# Designing an antibody Fv against a Nocardioides anti-anti-sigma factor

The target is an anti-anti-sigma factor from Nocardioides: MQRNGIGLRQIKEEPEFWGTDGFRQEVRVGGGEEHAMDIITDGAVMVLQGDFDARSTFQVRDVLYGQLAAYGDVVVDLSGVTVVDMTALRLLAAASRRTAHDGHHLTLRDCSPIVRRMLHLSRLARVVELERVRASA

The starting Fv, numbered sequentially along each chain: VH: QVQLQESGPGLVKPSETLSLTCTVSGSSLDNLIIHWVRQPPGKGLEGLGVIFRRDRTIYNSALMSRVTISKDNSKSQVSLKMSSLTAADTAVYYCARGWFVYSMDVWGQGTTVTVSS VL: DIQMTQSPSSLSASLGDRVTISCSASQGIFFELNWYQQKPDGTVKLLIYYASNLYSGVPSRFSGSGSGTDYTLTISSLQPEDIATYYCQQDMLSPLTFGGGTKLEIK

Folding the sequences together gives this model.
């Protein structure tokens, strides 16, 4: 392992992120890219931070499908997502369809305006489940 | 490395219950996902179900009334039980490790089950 | 259930040939497609996962491609040890379903 100011080198070929009961995890995705993604799990909640696009989508799938396998119902917190593309949105839609088919709920939390707009324009908003925001008191 | 070995009775009578065991070696069962797949003679592969962490299961909907998958972490074993057997259940039965959850990278050698009077 | 249709059901080719096997799903599966090799002795190996990712240790002559409902396995130069039956499998929805298989023989 060499440290050259670019962070930790990631070694793959085997799944490392299949769902973990009750433990918080943090994973950096994107390899040597300047705009990496962090994935943080805390039980059935999965937090994404950074660029969610084709470069990170498979690793997000790995963690997401592992969490769905372990918990059934999962919340994906998108509040920290800065970039999103159609490959990432298709993953969320596919995971949502699978989860609903299995009798469970995949809920998207805190989608930014850009994420919500892209879901609407791509017609994927009907496939995904957005977390309800409490009405004003 | 991870190895899987199926075991079971070989010959079973119609209407009885099949009980198969998949023994896992080379790794802890705690974090593994195990699929069961069968192959009738001269035919293709058919998924039966999967068991995940926390003992969650998903079954083939056509079979779910008759199939139960469970695991015993202390024995490193996953069990398949299938009730109400008919001749149509004659097949080679495999267990396989999930790879990125739903693909299957490590397969057992298979165990042949014949359902016959 | 998602139906998986594989073509051809059988195929004969010469050593060194480029071989292509097709797999079609009854609905979009978003790259949730895996390819397996089953040897004549019954041994099953994963070749390709998530449509195009080569599994560790699989020769680089194997490749996968496709999108939507249509996916392809390619063997760029057929070798003697490639005699097998090949299966696609979708993992978009339960139950996980396989194609009917493609039996590959050497002329």
């Amino acid at each position: 392992m060499q440290r050259n100011g670019i962070g930790l080198r990631q070694i793959k070929e085997e799944p490392e992120f299949w769902g973990t009961d009750g433990f918080r995890q943090e994973v950096r995705v994107g390899g040597g890219e300047e705009h990496a993604m962090d994935i943080i799990t805390d039980g059935a909640v999965m937090v994404l931070q950074g660029d969610f696009d084709a470069r990170s989508t498979f690793q997000v799938r790995d963690v997401l499908y592992g969490q769905l396998a372990a918990y059934g119902d999962v919340v994906v917190d998108l509040s920290g997502v800065t970039v999103v593309d159609m490959t990432a949105l298709r993953l969320l839609a596919a995971a949502s369809r699978r989860t609903a088919h299995d009798g469970h709920h995949l809920t998207l939390r805190d989608c930014s305006p850009i994420v919500r707009r892209m879901l609407h324009l791509s017609r994927l908003a009907r496939v995904v489940e957005l977390e309800r925001v409490r009405a004003s008191a | 490395q991870v190895q899987l070995q199926e075991s079971g009775p070989g010959l079973v009578k119609p209407s009885e219950t099949l009980s198969l065991t998949c023994t896992v070696s080379g790794s802890s069962l705690d974090n593994l996902i195990i699929h069961w797949v069968r192959q009738p003679p001269g035919k293709g592969l058919e998924g039966l179900g999967v068991i995940f962490r926390r003992d969650r299961t998903i079954y083939n909907s056509a079979l779910m009334s008759r199939v139960t998958i469970s695991k015993d972490n202390s024995k490193s074993q996953v069990s398949l039980k299938m009730s109400s057997l008919t001749a149509a259940d004659t097949a080679v039965y495999y267990c396989a490790r999930g790879w990125f959850v739903y693909s299957m990278d490590v397969w057992g050698q298979g165990t042949t089950v014949t359902v016959s009077s | 259930d998602i139906q998986m249709t594989q073509s051809p059901s059988s195929l004969s080719a010469s050593l060194g040939d480029r071989v292509t096997i097709s797999c079609s799903a009854s609905q979009g599966i978003f790259f949730e497609l895996n390819w397996y090799q089953q040897k004549p002795d019954g041994t099953v190996k994963l070749l390709i996962y998530y449509a195009s990712n080569l599994y560790s240790g699989v020769p680089s002559r194997f490749s996968g491609s496709g999108s939507g409902t249509d996916y392809t396995l390619t063997i760029s130069s057929l070798q003697p040890e490639d005699i097998a039956t090949y299966y696609c499998q979708q993992d978009m929805l339960s139950p996980l379903t396989f194609g009917g298989g493609t039996k590959l023989e050497i002329k």

Every structure and binding outcome here comes from computation, and none has been measured.

## Step 1: light-chain F31E

Light-chain Phe31, in CDR-L1, has no lasting contact with the target. Tell me, does F31E affect binding?

It seems to: predicted binding improves, and this variant becomes the parent, the design we mutate next. Glu31 makes no lasting contact either. Elsewhere, light-chain Leu93 gains packing against target Arg97, while heavy-chain Arg54 loses packing against target Asp21. These contacts do not clearly explain the gain.

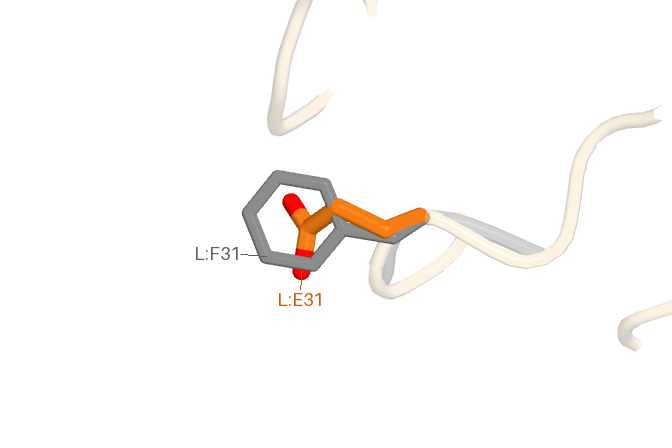
Light-chain F31E, with the old side chain gray and the new one orange; target residues, blue in close-ups, are too distant to appear here. In every panel, a dashed line is a polar contact in that particular model; the text counts only contacts that most of the models share.

## Step 2: heavy-chain R56I+G98S

Heavy-chain Arg56, in CDR-H2, hydrogen-bonds to target His104 and the backbone of Leu68 and Ala69, and lies against Tyr71 and Gly72. Heavy-chain Gly98, in CDR-H3, grazes target Trp18. Is R56I+G98S better than the parent, worse, or the same?

Far worse, by prediction, so the parent stays. No reliable pose emerges. Isoleucine cannot make arginine's side-chain hydrogen bonds, a plausible cause, though G98S may contribute.

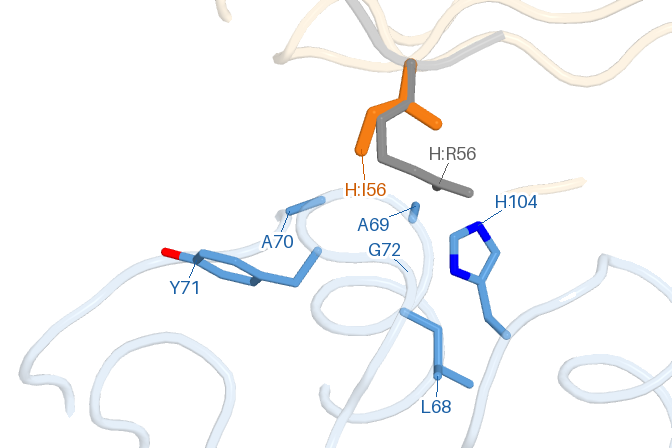
Heavy-chain R56I, overlaid on the parent's pose beside target Leu68, Ala69, Tyr71 and His104.

## Step 3: light-chain E32R

Light-chain Glu32, in CDR-L1, forms salt bridges with target Arg61 and Arg98, and both touches and hydrogen-bonds to Tyr65. Is E32R expected to increase affinity?

No; a large decrease is expected, and we keep Glu32. The variant cannot be placed on the target with confidence. Putting a positive charge between two target arginines probably turns attraction into repulsion.

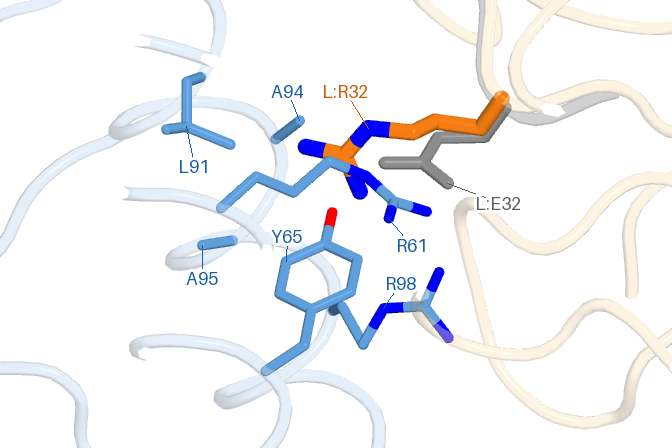
Light-chain E32R, overlaid on the parent's pose near target Arg61, Tyr65 and Arg98.

## Step 4: heavy-chain R53S + light-chain F30L+D91E

Heavy-chain Arg53, in CDR-H2, rests on target Trp18 and hydrogen-bonds to the backbone there and at Gly19. Light-chain Phe30 covers target Arg90 and Ala94. Light-chain Asp91, in CDR-L3, holds target Arg98 through a salt bridge and a backbone hydrogen bond. Do these mutations weaken the interaction?

Yes, the modelled interaction weakens, and we drop them. Ser53 keeps only the bond to target Trp18, and Leu30 meets target Ala93 and Ala94. Glu91 keeps the backbone bond but pairs its charge with target Arg61. Target Arg98 also loses its bridge to light-chain Glu32, and losing both partners may be the cost.

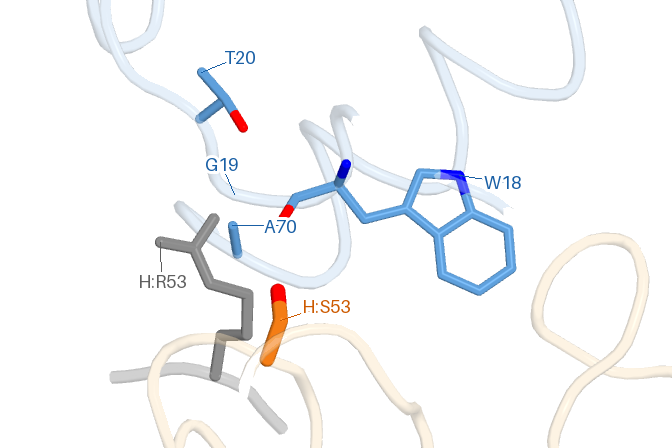
Heavy-chain R53S beside target Trp18, Gly19, Thr20 and Ala70.

## Step 5: heavy-chain R56Y+F100Y + light-chain D91N

Heavy-chain Phe100, in CDR-H3, sits against target Pro15, Phe58 and Asp62. Recall that heavy-chain Arg56 bonds to the target backbone and light-chain Asp91 pairs with target Arg98. Tell me, does mutating all three affect binding?

It seems to: predicted binding weakens sharply, so the parent stands. The pose shifts. Tyr56 retains only the bond to target His104, while Tyr100 still meets target Phe58 and Asp62. With neutral Asn91, target Arg98 again loses both salt bridges. The missing polar contacts are the likelier cause, though no mutation is isolated.

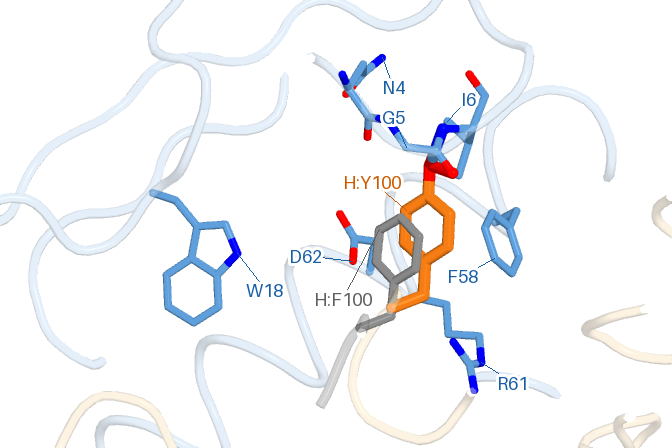
Heavy-chain F100Y near target Trp18, Phe58, Arg61 and Asp62.

## Step 6: light-chain F30W+E32M

Light-chain Phe30 lies on target Arg90 and Ala94, and light-chain Glu32 bridges target Arg61 and Arg98. Can you tell me whether F30W+E32M is better, worse, or the same?

The prediction is far worse, and we discard the pair. There is no trustworthy pose to inspect. Methionine cannot form salt bridges, which probably matters, but tryptophan's bulk could hurt too.

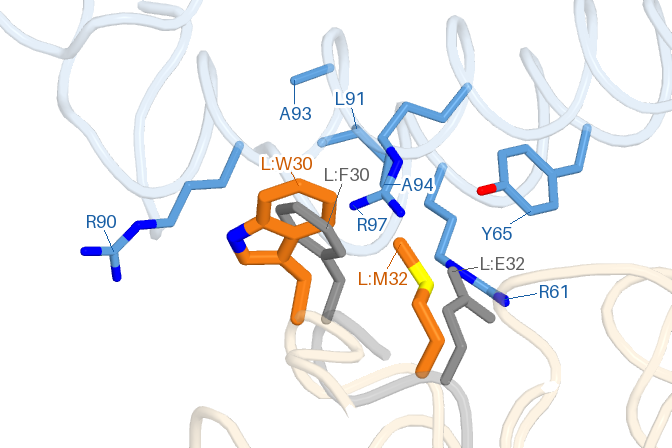
Light-chain F30W+E32M near target Arg61, Tyr65, Arg90 and Ala94.

## Step 7: heavy-chain F100G + light-chain S52G

Heavy-chain Phe100 contacts target Pro15, Phe58 and Asp62, whereas light-chain Ser52, in CDR-L2, has no regular partner. Should we expect two glycines to increase affinity?

No; little change is expected, and the parent remains. Gly100 merely brushes target Trp18, and Gly52 stays unengaged. Heavy-chain Arg54 gains packing and a salt bridge with target Asp21. Perhaps that compensates, or perhaps the ring contributes less than its contacts suggest.

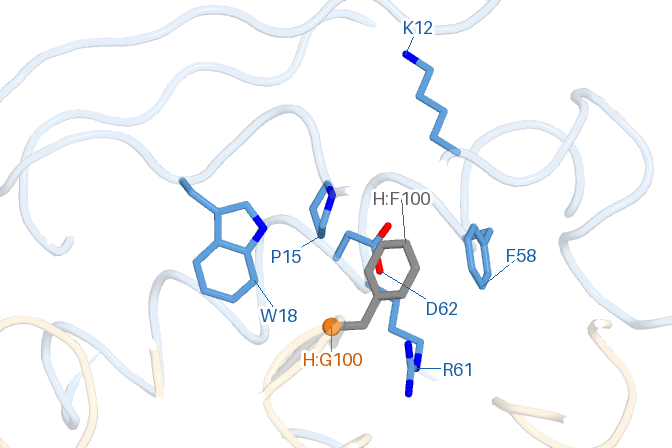
Heavy-chain F100G near target Pro15, Trp18, Phe58 and Asp62.

## Step 8: heavy-chain R56H+R97F

Heavy-chain Arg56 bonds to target Leu68, Ala69 and His104, while heavy-chain Arg97, in CDR-H3, just reaches target Glu14. Does R56H+R97F weaken the interaction?

Yes, it is predicted to, so neither mutation is kept. Neither new residue holds a target contact. The pose moves, separating heavy-chain Phe100 from target Phe58 and heavy-chain Tyr102 from target Tyr65. Histidine may be too short to replace arginine, although R97F could also disturb its loop.

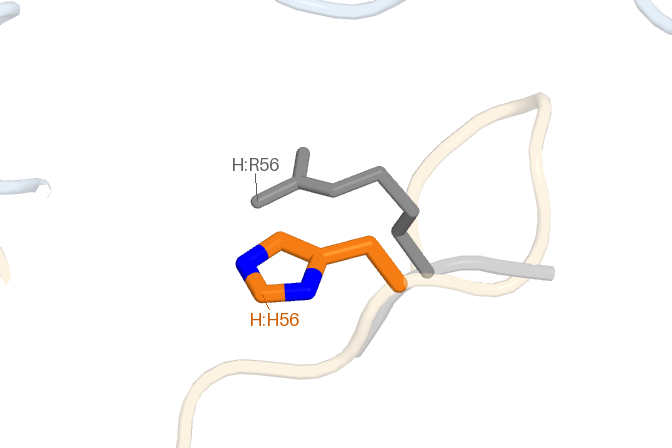
Heavy-chain R56H, with the parent overlaid on the new pose and no target residue near enough to draw.

## Step 9: heavy-chain F100L + light-chain L93P+S94G

Heavy-chain Phe100 touches target Pro15, Phe58 and Asp62. In CDR-L3, light-chain Leu93 leans on target Arg97 and His101, and the light-chain Ser94 backbone bonds to that histidine. Tell me, do these mutations affect binding?

They seem to: computed binding becomes much weaker, and we leave them behind. Leu100 keeps only target Phe58, Pro93 keeps only target His101, and Gly94 preserves the backbone bond. Since step 7 tolerates glycine at heavy-chain 100, suspicion falls on proline and glycine altering the shape or flexibility of CDR-L3.

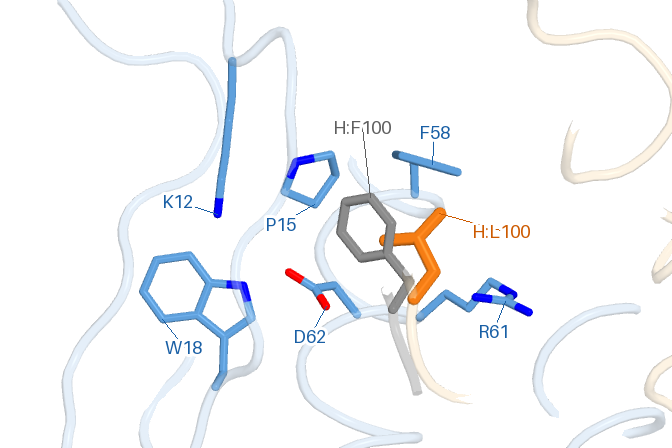
Heavy-chain F100L near target Pro15, Phe58, Arg61 and Asp62.

## Step 10: heavy-chain I58K+W99H + light-chain N53R

Heavy-chain Ile58, in CDR-H2, rests against target Asp102, and heavy-chain Trp99, in CDR-H3, against target Glu13. Light-chain Asn53, in CDR-L2, skims target Phe58. Is this combination better, worse, or the same?

Better, by prediction, and it becomes the parent. Lys58 adds a salt bridge to target Asp102. His99 hydrogen-bonds to the target Glu13 backbone and touches Glu14, and light-chain Arg53 settles onto target Phe58. Heavy-chain Arg54 also bridges to target Asp21. Giving an acid a positive partner in place of a hydrophobic one is an appealing explanation, but the credit belongs to the set.

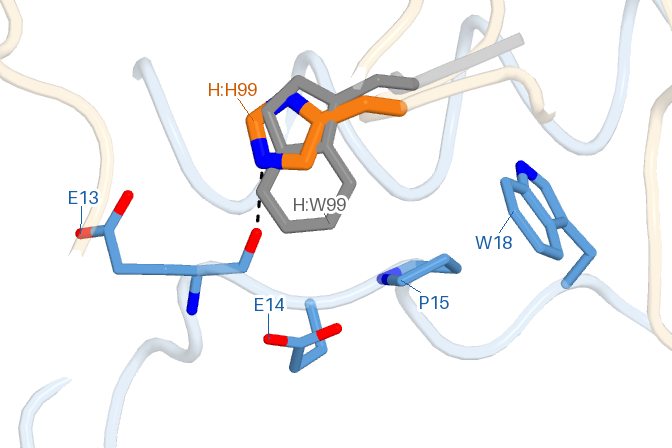
Heavy-chain W99H beside target Glu13, Glu14, Pro15 and Trp18.

## Step 11: heavy-chain R53D + light-chain F30Y+E32S

Heavy-chain Arg53 contacts target Trp18 and Gly19. Light-chain Phe30 meets target Arg90 and Ala94, and light-chain Glu32 engages target Arg61, Tyr65 and Arg98. Are these mutations expected to increase affinity?

No; a decrease is expected, so we keep the parent. In a shifted pose, Asp53 only grazes target Ala70, Tyr30 adds target Arg97, and Ser32 scarcely reaches target Arg61. The loss of Glu32's network probably outweighs the added packing.

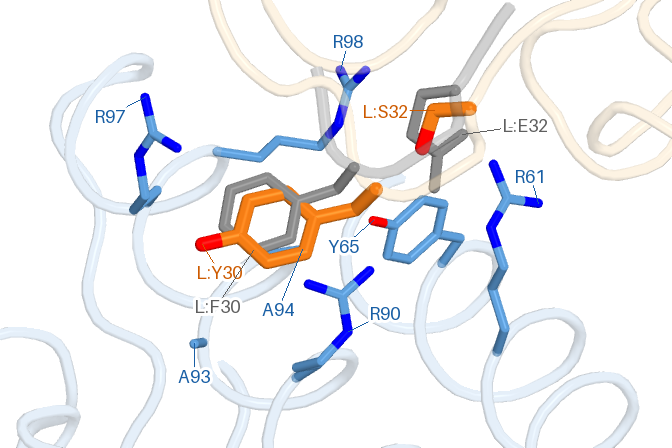
Light-chain F30Y+E32S near target Arg61, Tyr65, Arg90, Arg97 and Arg98.

## Step 12: heavy-chain R53G+V101K+Y102W

Heavy-chain Arg53 meets target Trp18 and Gly19. In CDR-H3, heavy-chain Val101 and Tyr102 both press on target Tyr65, the latter also on target Arg98. Does R53G+V101K+Y102W weaken the interaction?

Yes, the predicted interaction weakens, and the parent stays. Lys101 gains a salt bridge with target Asp62, but Gly53 and Trp102 have no lasting contacts, and heavy-chain Arg54 and Arg56 lose packing against target Ala70. The new charge pair apparently cannot repay those losses.

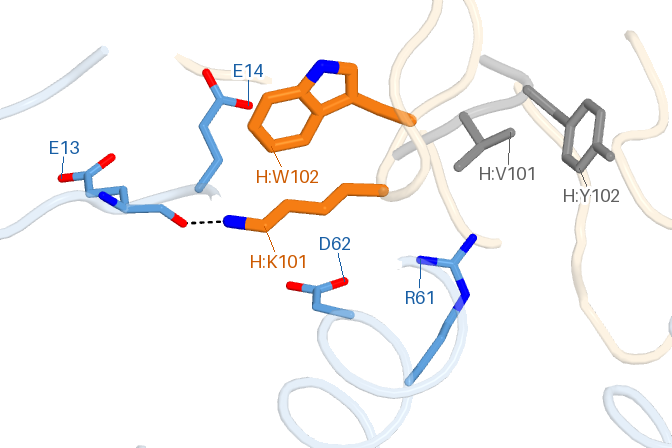
Heavy-chain V101K+Y102W, with the parent overlaid on the new pose, near target Glu13, Glu14, Arg61 and Asp62.

## Step 13: light-chain E32Q+L93W+S94H

Light-chain Glu32 engages target Arg61, Tyr65 and Arg98. Light-chain Leu93 touches target Arg97 and His101, and light-chain Ser94 now only brushes target His101 and Asp102. Tell me, does this set affect binding?

It seems to: modelled binding falls steeply, and we set it aside. Gln32 keeps its contacts with target Tyr65 but loses both salt bridges. Trp93 keeps leucine's partners, and His94 makes only glancing contacts. Glutamine is nearly glutamate's shape, so the missing charge is a strong suspect, though the other mutations may share the blame.

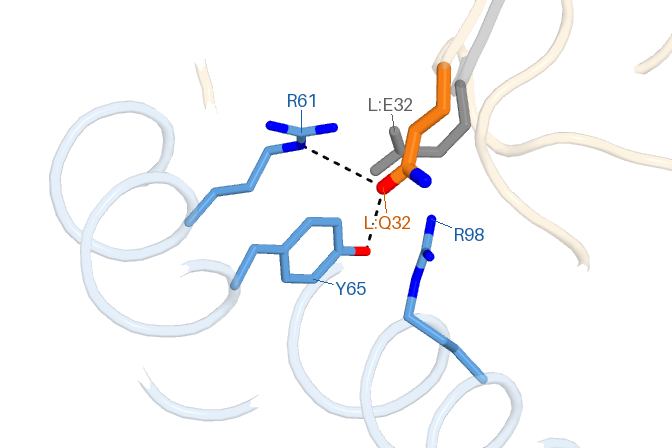
Light-chain E32Q beside target Arg61, Tyr65 and Arg98.

## Step 14: light-chain Y50F

Light-chain Tyr50, in CDR-L2, lies against target Phe58 and Arg61. Is Y50F better than the parent, worse, or the same?

About the same in the prediction, so Tyr50 stays. Phe50 keeps both contacts, suggesting that the hydroxyl adds little here.

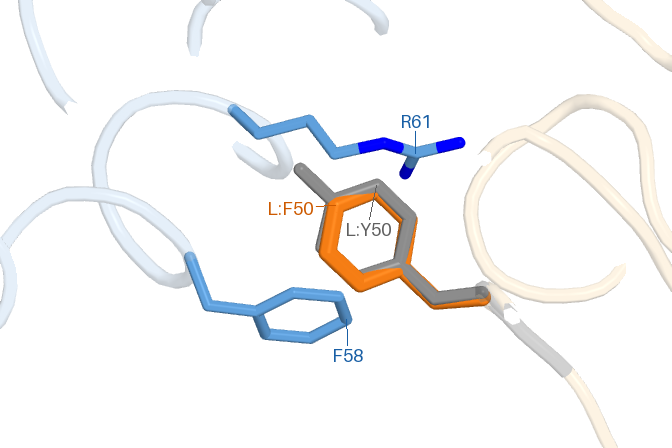
Light-chain Y50F beside target Phe58 and Arg61.

## Step 15: heavy-chain F100Y

In this parent, heavy-chain Phe100 contacts target Glu13, Phe58 and Asp62. Is F100Y alone expected to increase affinity?

No; essentially no change is expected, and we retain Phe100. Tyr100 still meets target Phe58 and Asp62, although both it and heavy-chain His99 give up a contact with target Glu13. This tolerance suggests that step 5 suffers from its other mutations, bearing in mind that the parent differs.

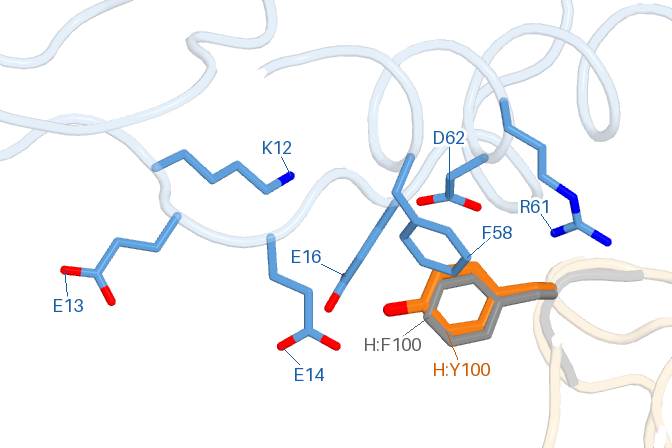
Heavy-chain F100Y near target Glu13, Phe58, Arg61 and Asp62.

## Step 16: heavy-chain R53Y + light-chain S94H

Heavy-chain Arg53 rests on target Trp18 and bonds to the Gly19 backbone, while light-chain Ser94 lightly touches target His101 and Asp102. Does this pair weaken the interaction?

No, the predicted interaction tightens, and we keep both mutations. The pose shifts: Tyr53 lies against target Ala69 and Ala70, heavy-chain Val101 also reaches target Ala69, and His94 makes a backbone hydrogen bond to target His101. A ring covering small helix side chains may more than repay the lost bonds to target Glu13, Gly19 and Asp21, but neither mutation is tested alone.

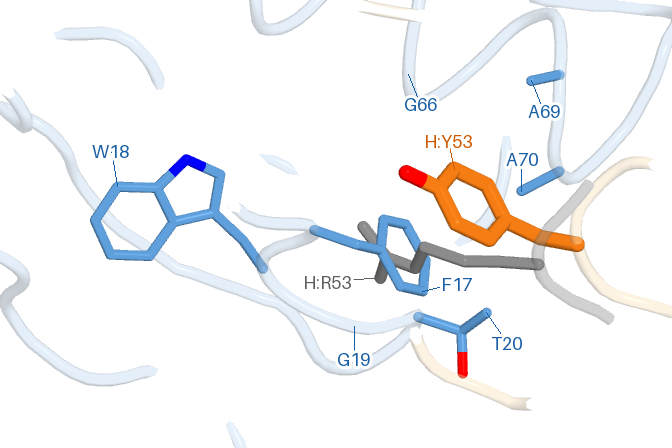
Heavy-chain R53Y near target Trp18, Gly19, Ala69 and Ala70.

## What the target wants from a binder

The best design carries heavy-chain R53Y+I58K+W99H and light-chain F31E+N53R+S94H. It is predicted to bind far better than the start, with a confidently modelled interface.

Its sequence is: VH: QVQLQESGPGLVKPSETLSLTCTVSGSSLDNLIIHWVRQPPGKGLEGLGVIFYRDRTKYNSALMSRVTISKDNSKSQVSLKMSSLTAADTAVYYCARGHFVYSMDVWGQGTTVTVSS VL: DIQMTQSPSSLSASLGDRVTISCSASQGIFEELNWYQQKPDGTVKLLIYYASRLYSGVPSRFSGSGSGTDYTLTISSLQPEDIATYYCQQDMLHPLTFGGGTKLEIK

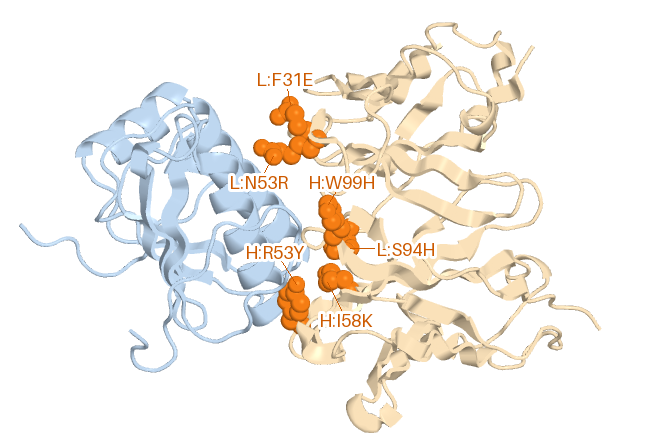
The final complex, with the target pale blue, the binder pale orange and the mutated side chains as orange spheres.

Above all, the predictions favor acids facing target Arg61 and Arg98: glutamate at light-chain 32 and aspartate at light-chain 91. They also favor arginine at heavy-chain 56, where it can hydrogen-bond to the backbone of target Leu68 and Ala69. Every variant that changes one of these three fares worse, though only E32R is tested alone.

Around these anchors, the favored design covers the target's helices with aromatic and hydrophobic side chains. Heavy-chain Phe52 and Tyr53 meet target Ala69, and heavy-chain Val101 and Tyr102 meet target Tyr65. Light-chain Phe30 covers target Ala94, and light-chain Tyr49 and Tyr50 cover target Phe58. Lysine at heavy-chain 58 appears to suit target Asp102, and glutamate at light-chain 31 helps without a lasting contact. Heavy-chain 100 and the light-chain Tyr50 hydroxyl look forgiving.

The predictions argue against a positive charge at light-chain 32. More tentatively, they argue against neutralizing either light-chain anchor, lengthening Asp91, putting proline and glycine at light-chain 93 and 94, or trading broad packing for a single new salt bridge.